Q: What surface does this nanobody cover on the ribonuclease P protein component from Prevotellaceae? Both chains are numbered sequentially, with no antibody scheme.

Target: MERTVHRLTFPKRERMVSQRQIDELFGGGHSSSLAAYPLRAVFLKKERQQGDSPVQLLISVPKKRFHHAVDRNRVKRQIREGWRSHQQVLREALPSDQQLLVALVWLSDQHLLTNEVENRVVSLIQRISEKL

Starting binder: EVQLVESGGGLVQPGGSLRLSCTASGMISSLNTMGWYRQAPGNQRELAATIDSDGYTVYADSVKGRFTISRDKNTVYLQMNSLKPEDTAVYYCHLHEDKGLGGGEDYWGQGTQVTVSS

Co-folded model of the target and the binder:
């Protein structure tokens, strides 16, 4: 029964917080990149270790894009909504012995409507799943 | 340093067409997005169209169906058809070069004026 509430949130274990994983994603030379401007996805499929979530996400809204934290958090919430409601596509496409690391990076200094941000996230999710 | 050279702006009657081009020169990573922004007097600069290095395109709702963005390596084109007075603006070529979590670098052209008037 608890699965419903859990699926509607962005739990900590699905967040990429390890500096090692971030360094691997951006510095390892094996990552792929796709854009749906103003979002860019950087992603890496790798062998899954015990205790790892199958998919982990980092959302980056750089300070140079929005000086005020409220603006950055607004964009992050928009991205999380699109991710939370559609990430199952990635989990279903991913082999059970693999882990997917994804970073979504915001590239604009302007806001978009919530549905526009969600459409970009959905587009990226679909295109990532086709490369898994 | 990346430089952007724009061309193709001008004065045109409503319903007419213009084709903008922009060539990026310098050292440019393969992971980049090029596009066009526009700014009318008294307004903020807004996105018109973008195209990434894999050919994925994004259009503002106001130009969908009338504008077509295309790309040949480091040259981006914007075909503008069925132009309306509301399309009058300075059009800026934009290149975003990916640099990881920092969001990358942005380069802007000088802008080219497009005027739609009878």
């Amino acid at each position: 029964m608890e699965r419903t509430v859990h699926r509607l949130t962005f739990p900590k274990r699905e967040r990429m917080v390890s500096q090692r994983q971030i360094d691997e994603l951006f510095g390892g030379g094996h990552s792929s990149s796709l854009a749906a401007y103003p979002l860019r996805a950087v992603f890496l499929k790798k062998e899954r270790q015990q205790g790892d979530s199958p998919v982990q996400l980092l959302i980056s809204v750089p300070k140079k894009r929005f000086h005020h934290a409220v603006d950055r958090n607004r964009v992050k919430r928009q991205i999380r909504e699109g991710w939370r409601s559609h990430q199952q596509v990635l989990r279903e496409a991913l082999p059970s012995d693999q882990q997917l690391l994804v970073a979504l990076v915001w590239l604009s200094d302007q806001h978009l409507l919530t549905n526009e941000v969600e459409n970009r996230v959905v587009s990226l999710i679909q295109r990532i799943s086709e490369k898994l | 340093e990346v430089q952007l050279v724009e061309s193709g702006g001008g004065l045109v009657q409503p319903g007419g067409s213009l084709r903008l081009s922009c060539t990026a020169s310098g050292m440019i990573s393969s992971l980049n997005t090029m596009g066009w922004y526009r700014q009318a007097p008294g307004n903020q600069r807004e996105l018109a169209a973008t195209i990434d290095s894999d050919g994925y395109t994004v259009y503002a709702d106001s130009v969908k169906g009338r504008f077509t963005i295309s790309r040949d390596k480091n040259t981006v084109y914007l075909q503008m058809n069925s132009l309306k007075p509301e399309d009058t603006a300075v059009y800026y070529c934009h290149l975003h070069e990916d640099k990881g979590l920092g969001g990358g670098e942005d380069y802007w052209g000088q802008g080219t004026q497009v005027t739609v008037s009878s």

A: It covers a set of strands and their flanking helices and loops. There the target offers hydrophobic side chains, including Phe26, Tyr37 and Leu107, and basic ones, including Arg40, Lys64, Arg65 and Arg127. All structures and binding outcomes here are predictions, with no measurements behind them.

Q: Binder Tyr56 in CDR2 rests against target Ala36, Ser123 and Arg127, while binder Val58 grazes target Tyr37 and Arg120. Does Y56F with V58K improve binding, or is it a liability?

A: It's a predicted liability, and the variant has no reliable pose. Losing a hydroxyl or placing lysine near an arginine could be responsible.

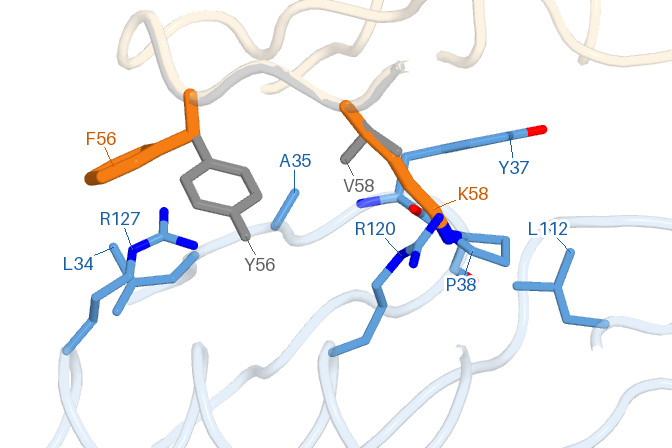
Y56F and V58K, overlaid on the earlier pose near target Tyr37, Arg120 and Arg127, with old side chains gray, new ones orange and target residues blue. Only one of the repeated predictions is pictured each time, with dashes for its possible hydrogen bonds; the text counts only contacts that most of the models share.

Q: Binder His96 in CDR3 hydrogen-bonds to target Arg65 and touches Leu107. Does H96F gain or lose affinity?

A: It loses predicted affinity, and its placement is uncertain. Phenylalanine cannot make that hydrogen bond, which may matter in this sequence.

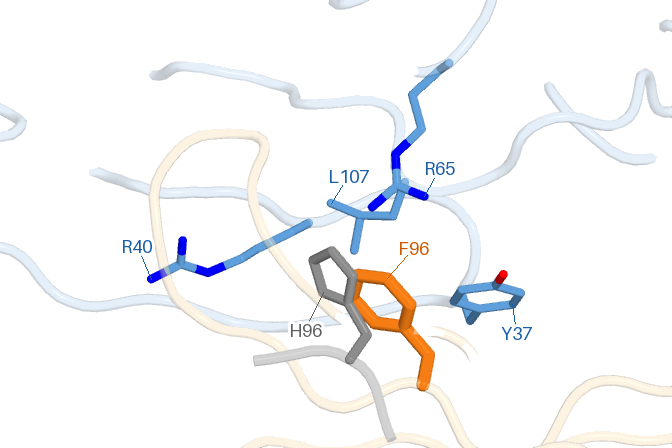
H96F beside target Tyr37, Arg65 and Leu107.

Q: Does H96Q, at the same histidine, give the target a stronger partner?

A: No, a weaker one is predicted, with no dependable pose. Polarity alone apparently cannot replace histidine.

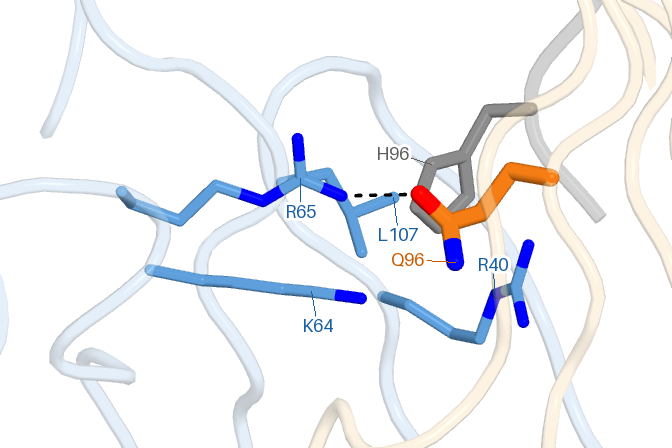
H96Q beside target Lys64, Arg65 and Leu107.

Q: Would H96R raise or lower binding?

A: It is expected to lower it. No convincing pose emerges, though repulsion from target Arg40 and Arg65 is plausible.

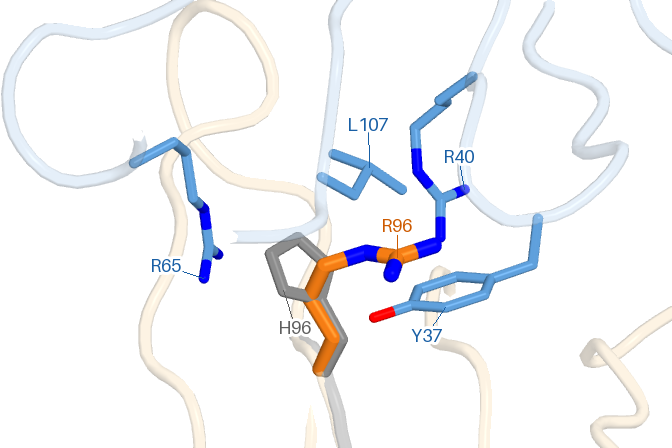
H96R, overlaid on the earlier pose near target Arg40, Arg65 and Leu107.

Q: Binder Asp52 touches target Ala35, hydrogen-bonds to its backbone and forms a salt bridge with Arg127. Does D52E with H96F disrupt association?

A: No, predicted association is greatly promoted, and this becomes the working design. Glu52 still touches target Ala35 and bonds to the backbone of target Tyr37. Phe96 lies against that tyrosine and Leu107, and binder Asp106 also bonds to the tyrosine. Since H96F alone fares worse, D52E seems to help, by itself or by accommodating the ring.

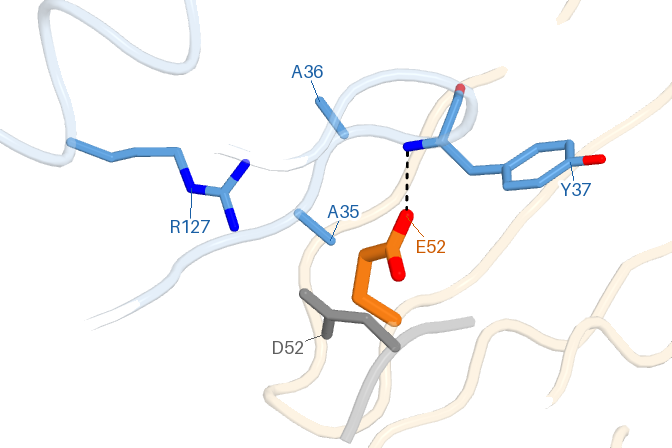
D52E beside target Ala35, Tyr37 and Arg127.

Q: Binder Tyr56 now also hydrogen-bonds to target Ser123. Does replacing it and the new phenylalanine, through Y56L and F96L, damage the interface?

A: Yes, modelled binding suffers badly, leaving no trustworthy pose. Leucines may fit poorly where the rings lie, but the two effects cannot be separated.

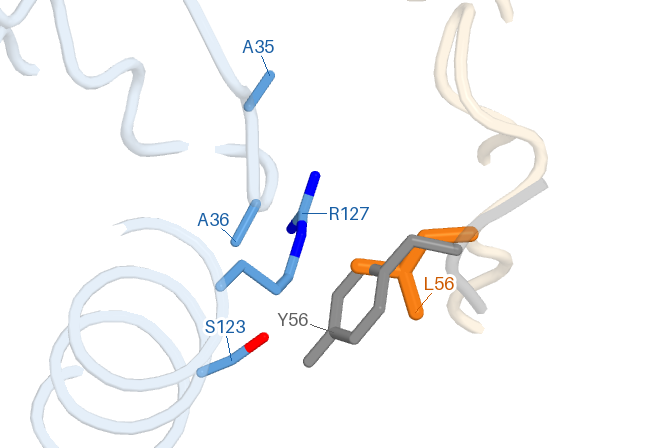
Y56L beside target Ala36, Ser123 and Arg127.

Q: Binder Asp98 leans on target Arg40 and forms a salt bridge with it. Is D98G an improvement or a liability?

A: It improves predicted binding and joins the working design. Gly98 hardly reaches Arg40, but the backbone of binder Gly103 now bonds to that arginine. Glycine may let the loop settle more comfortably.

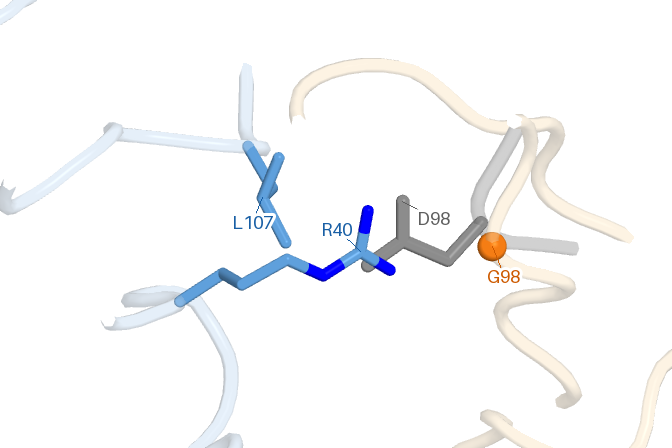
D98G beside target Arg40 and Leu107.

Q: With binder Gly103 holding target Arg40, and binder Glu52 holding target Ala35 and Tyr37, does E52D plus G103S gain or lose affinity?

A: It loses a great deal of computed affinity and cannot be placed reliably. Serine might restrict the loop, or the shorter acid might pair poorly with binder Phe96, as in the lone H96F variant.

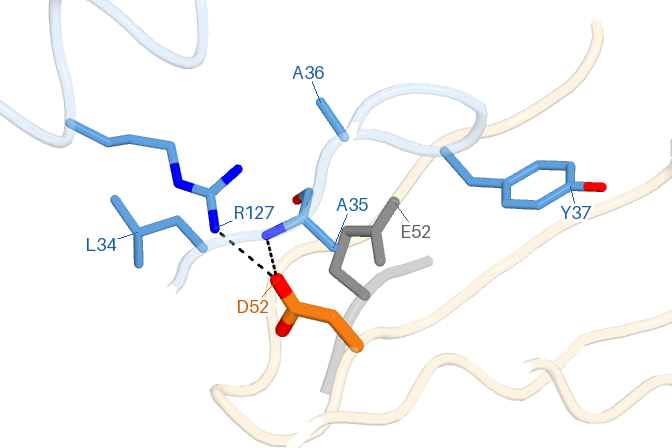
E52D beside target Leu34, Ala35, Tyr37 and Arg127.

Q: Binder Phe96 sits against target Tyr37 and Leu107. Does E52D make a stronger partner when paired with F96V?

A: Yes, a stronger one is predicted, and both edits are kept. The pose shifts: Asp52 regains target Arg127, and Val96 touches target Tyr37. The binder's own Tyr37 and Leu47 also engage that tyrosine, and binder Arg45 makes a backbone hydrogen bond with target Gln110. The smaller valine may let the framework approach.

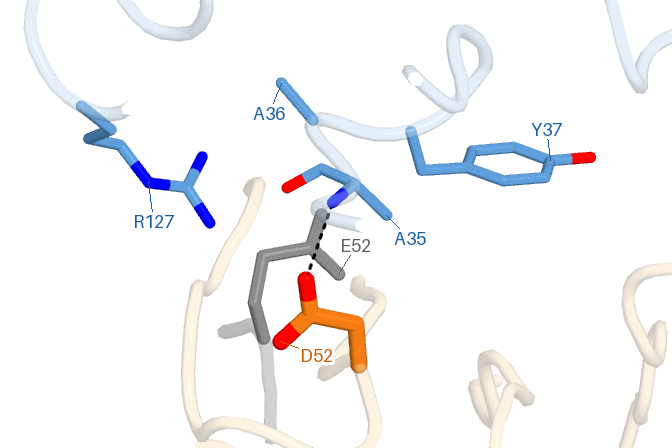
E52D beside target Ala35, Ala36, Tyr37 and Arg127.

Q: Binder His94 touches target Tyr37, and binder Gly104 makes a backbone hydrogen bond with target Lys64. Would H94K with G104I raise or lower binding?

A: Lower it, by prediction. Ile104 keeps the bond and reaches target Leu107, but Lys94 sits near target Arg65, suggesting repulsion. Binder Val96 also loses its contact with target Tyr37.

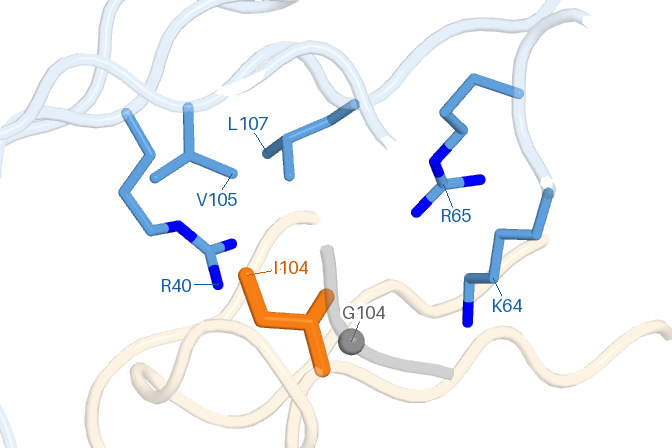
G104I beside target Lys64, Arg65 and Leu107.

Q: Binder Asp106 forms a salt bridge with target Arg65. Does D106G disrupt association?

A: Yes, modelled association is severely disrupted. Gly106 makes no lasting contact, and a new backbone bond from binder Gly104 to Arg65 does not compensate. This single edit suggests that the charge pair matters greatly.

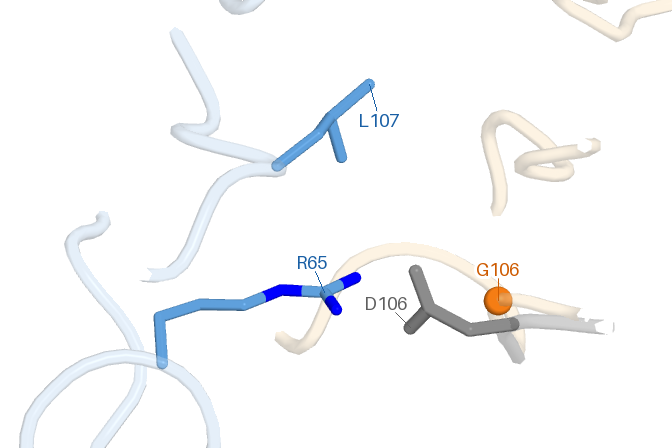
D106G beside target Arg65 and Leu107.

Q: Binder Val96 touches target Tyr37, and the backbone of binder Gly103 now bonds to target Arg65. Does V96T with G103N damage the interface?

A: Yes, binding is expected to suffer. Thr96 contacts target Leu107 instead, and Asn103 only brushes target Lys64. Losing either earlier contact could explain it.

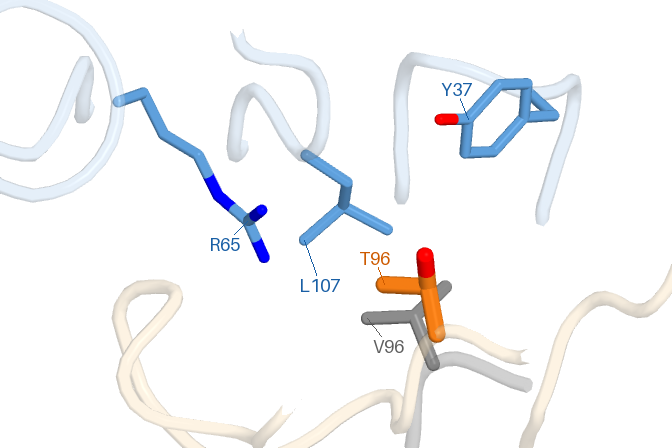
V96T beside target Tyr37, Arg65 and Leu107.

Q: Binder Leu101 nestles against target Phe26, Leu58 and Ser60, with a backbone bond to that serine. Does L101M, together with V96W at the valine touching target Tyr37, help or hinder?

A: It hinders predicted binding. Trp96 spans target Tyr37, Arg40 and Leu107, while Met101 keeps Phe26 but moves to target Ser31 and Val42. The pose shifts, and binder Tyr37, Leu47 and Thr50 lose their contacts with the target's tyrosine, perhaps displaced by the added bulk.

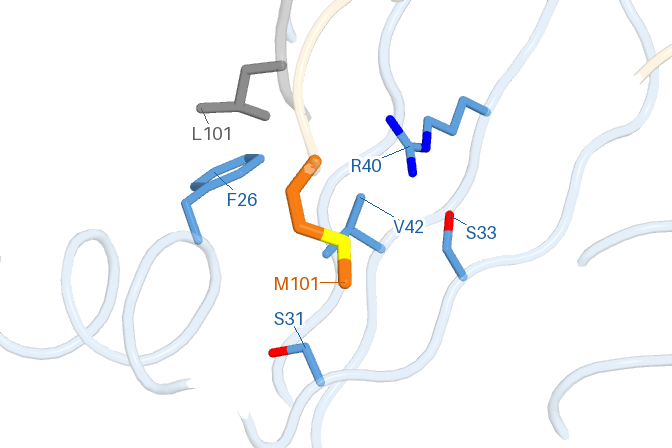
L101M near target Phe26, Ser31 and Val42, with the earlier binder overlaid on the variant's pose.

Q: Binder Asp54 skims target Leu34 and Arg127, and binder Gly100 skims target Phe26 and Val105. Does D54I with G100L gain or lose affinity?

A: Predicted affinity falls sharply, with no credible pose. Such light contacts don't explain that, though the lost charge or loop flexibility might.

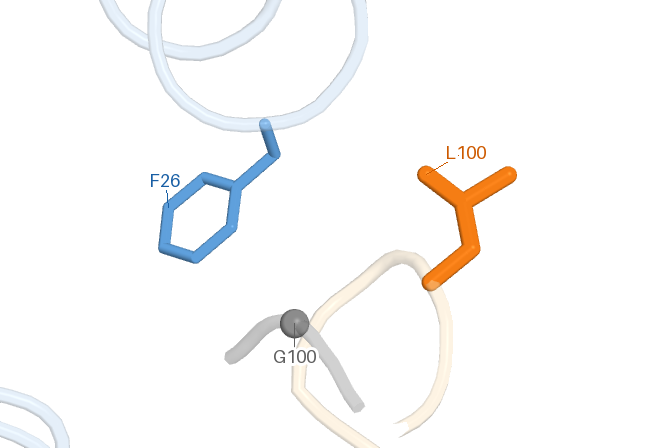
G100L, overlaid on the earlier pose near target Phe26.

Q: Binder Asp52 touches target Ala35 and pairs with Arg127, while binder Val58 still grazes target Tyr37 and Arg120. Does D52T with V58A make a stronger partner?

A: Yes, a stronger one by prediction, and it becomes the working design. Thr52 keeps Ala35 without the salt bridge, and Ala58 just brushes Arg120. Binder Asp54 now bonds to the backbone of target Ala35, and binder Leu31 gains target Leu34 and Ala35. A closer fit along this strand may outweigh binder Tyr56 losing its Ser123 bond and Arg127 contact, though neither edit can take sole credit.

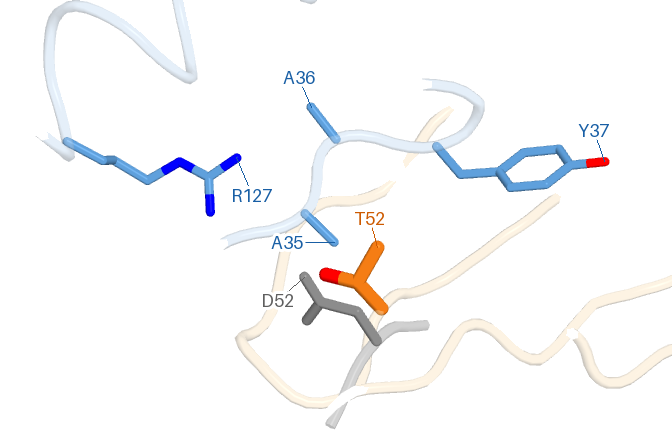
D52T beside target Ala35, Tyr37 and Arg127.

Q: Binder Leu31 in CDR1 lies along target Ser33, Leu34 and Ala35, and binder Thr33 touches target Tyr37. Would L31D with T33S raise or lower binding?

A: Neither; predicted binding is about unchanged, so the working design stays. Asp31 hydrogen-bonds to target Ser33 and forms a salt bridge with Arg40, while the new serine still touches target Tyr37. The polar gains may offset the lost hydrophobic contact.

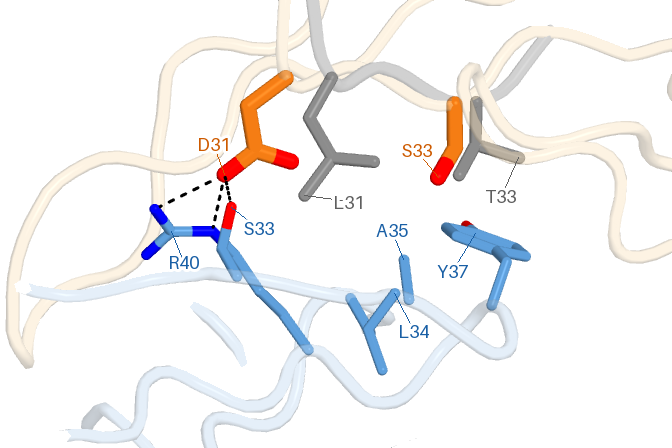
L31D and T33S beside target Ser33, Tyr37 and Arg40.

Q: Which design is best overall?

A: The one carrying D52T, V58A, H96V and D98G. It is predicted to bind far better than the start, with a confidently modelled interface.

Final binder: EVQLVESGGGLVQPGGSLRLSCTASGMISSLNTMGWYRQAPGNQRELAATITSDGYTAYADSVKGRFTISRDKNTVYLQMNSLKPEDTAVYYCHLVEGKGLGGGEDYWGQGTQVTVSS

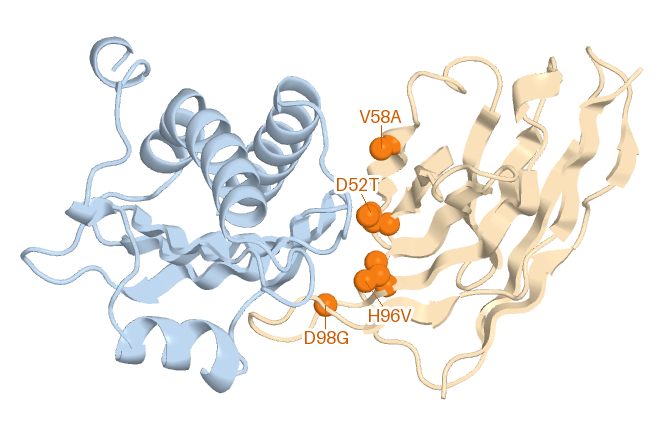
The final complex, with the target pale blue, the binder pale orange and the side chains that differ from the start as orange spheres.

Q: What does this target want from a binder?

A: The predictions favor surrounding target Tyr37 with compact side chains, namely binder Thr33, Thr50 and Val96, plus a hydrogen bond from the binder's Tyr37. They favor leucine at binder position 101 against target Phe26 and Leu58, tyrosine at 56 against target Ala36 and Ser123, and threonine at 52, alongside alanine at 58. Binder position 31 appears to tolerate leucine or aspartate.

Well-placed acids suit the basic surface. Binder Asp106 pairing with target Arg65 has the clearest support, while binder Glu105 and Asp54 pair with target Lys64 and Arg127, respectively. Yet glycine is preferred to a salt-bridging aspartate at 98.

The predictions discourage removing Asp106, adding positive charge near the target's arginines, replacing Tyr56 and enlarging the CDR3 glycines at 100, 103 and 104, though the last two cautions rest on paired edits. Binder positions 52 and 96 are best judged together, since a side chain that fares poorly alone can belong to a much better combination.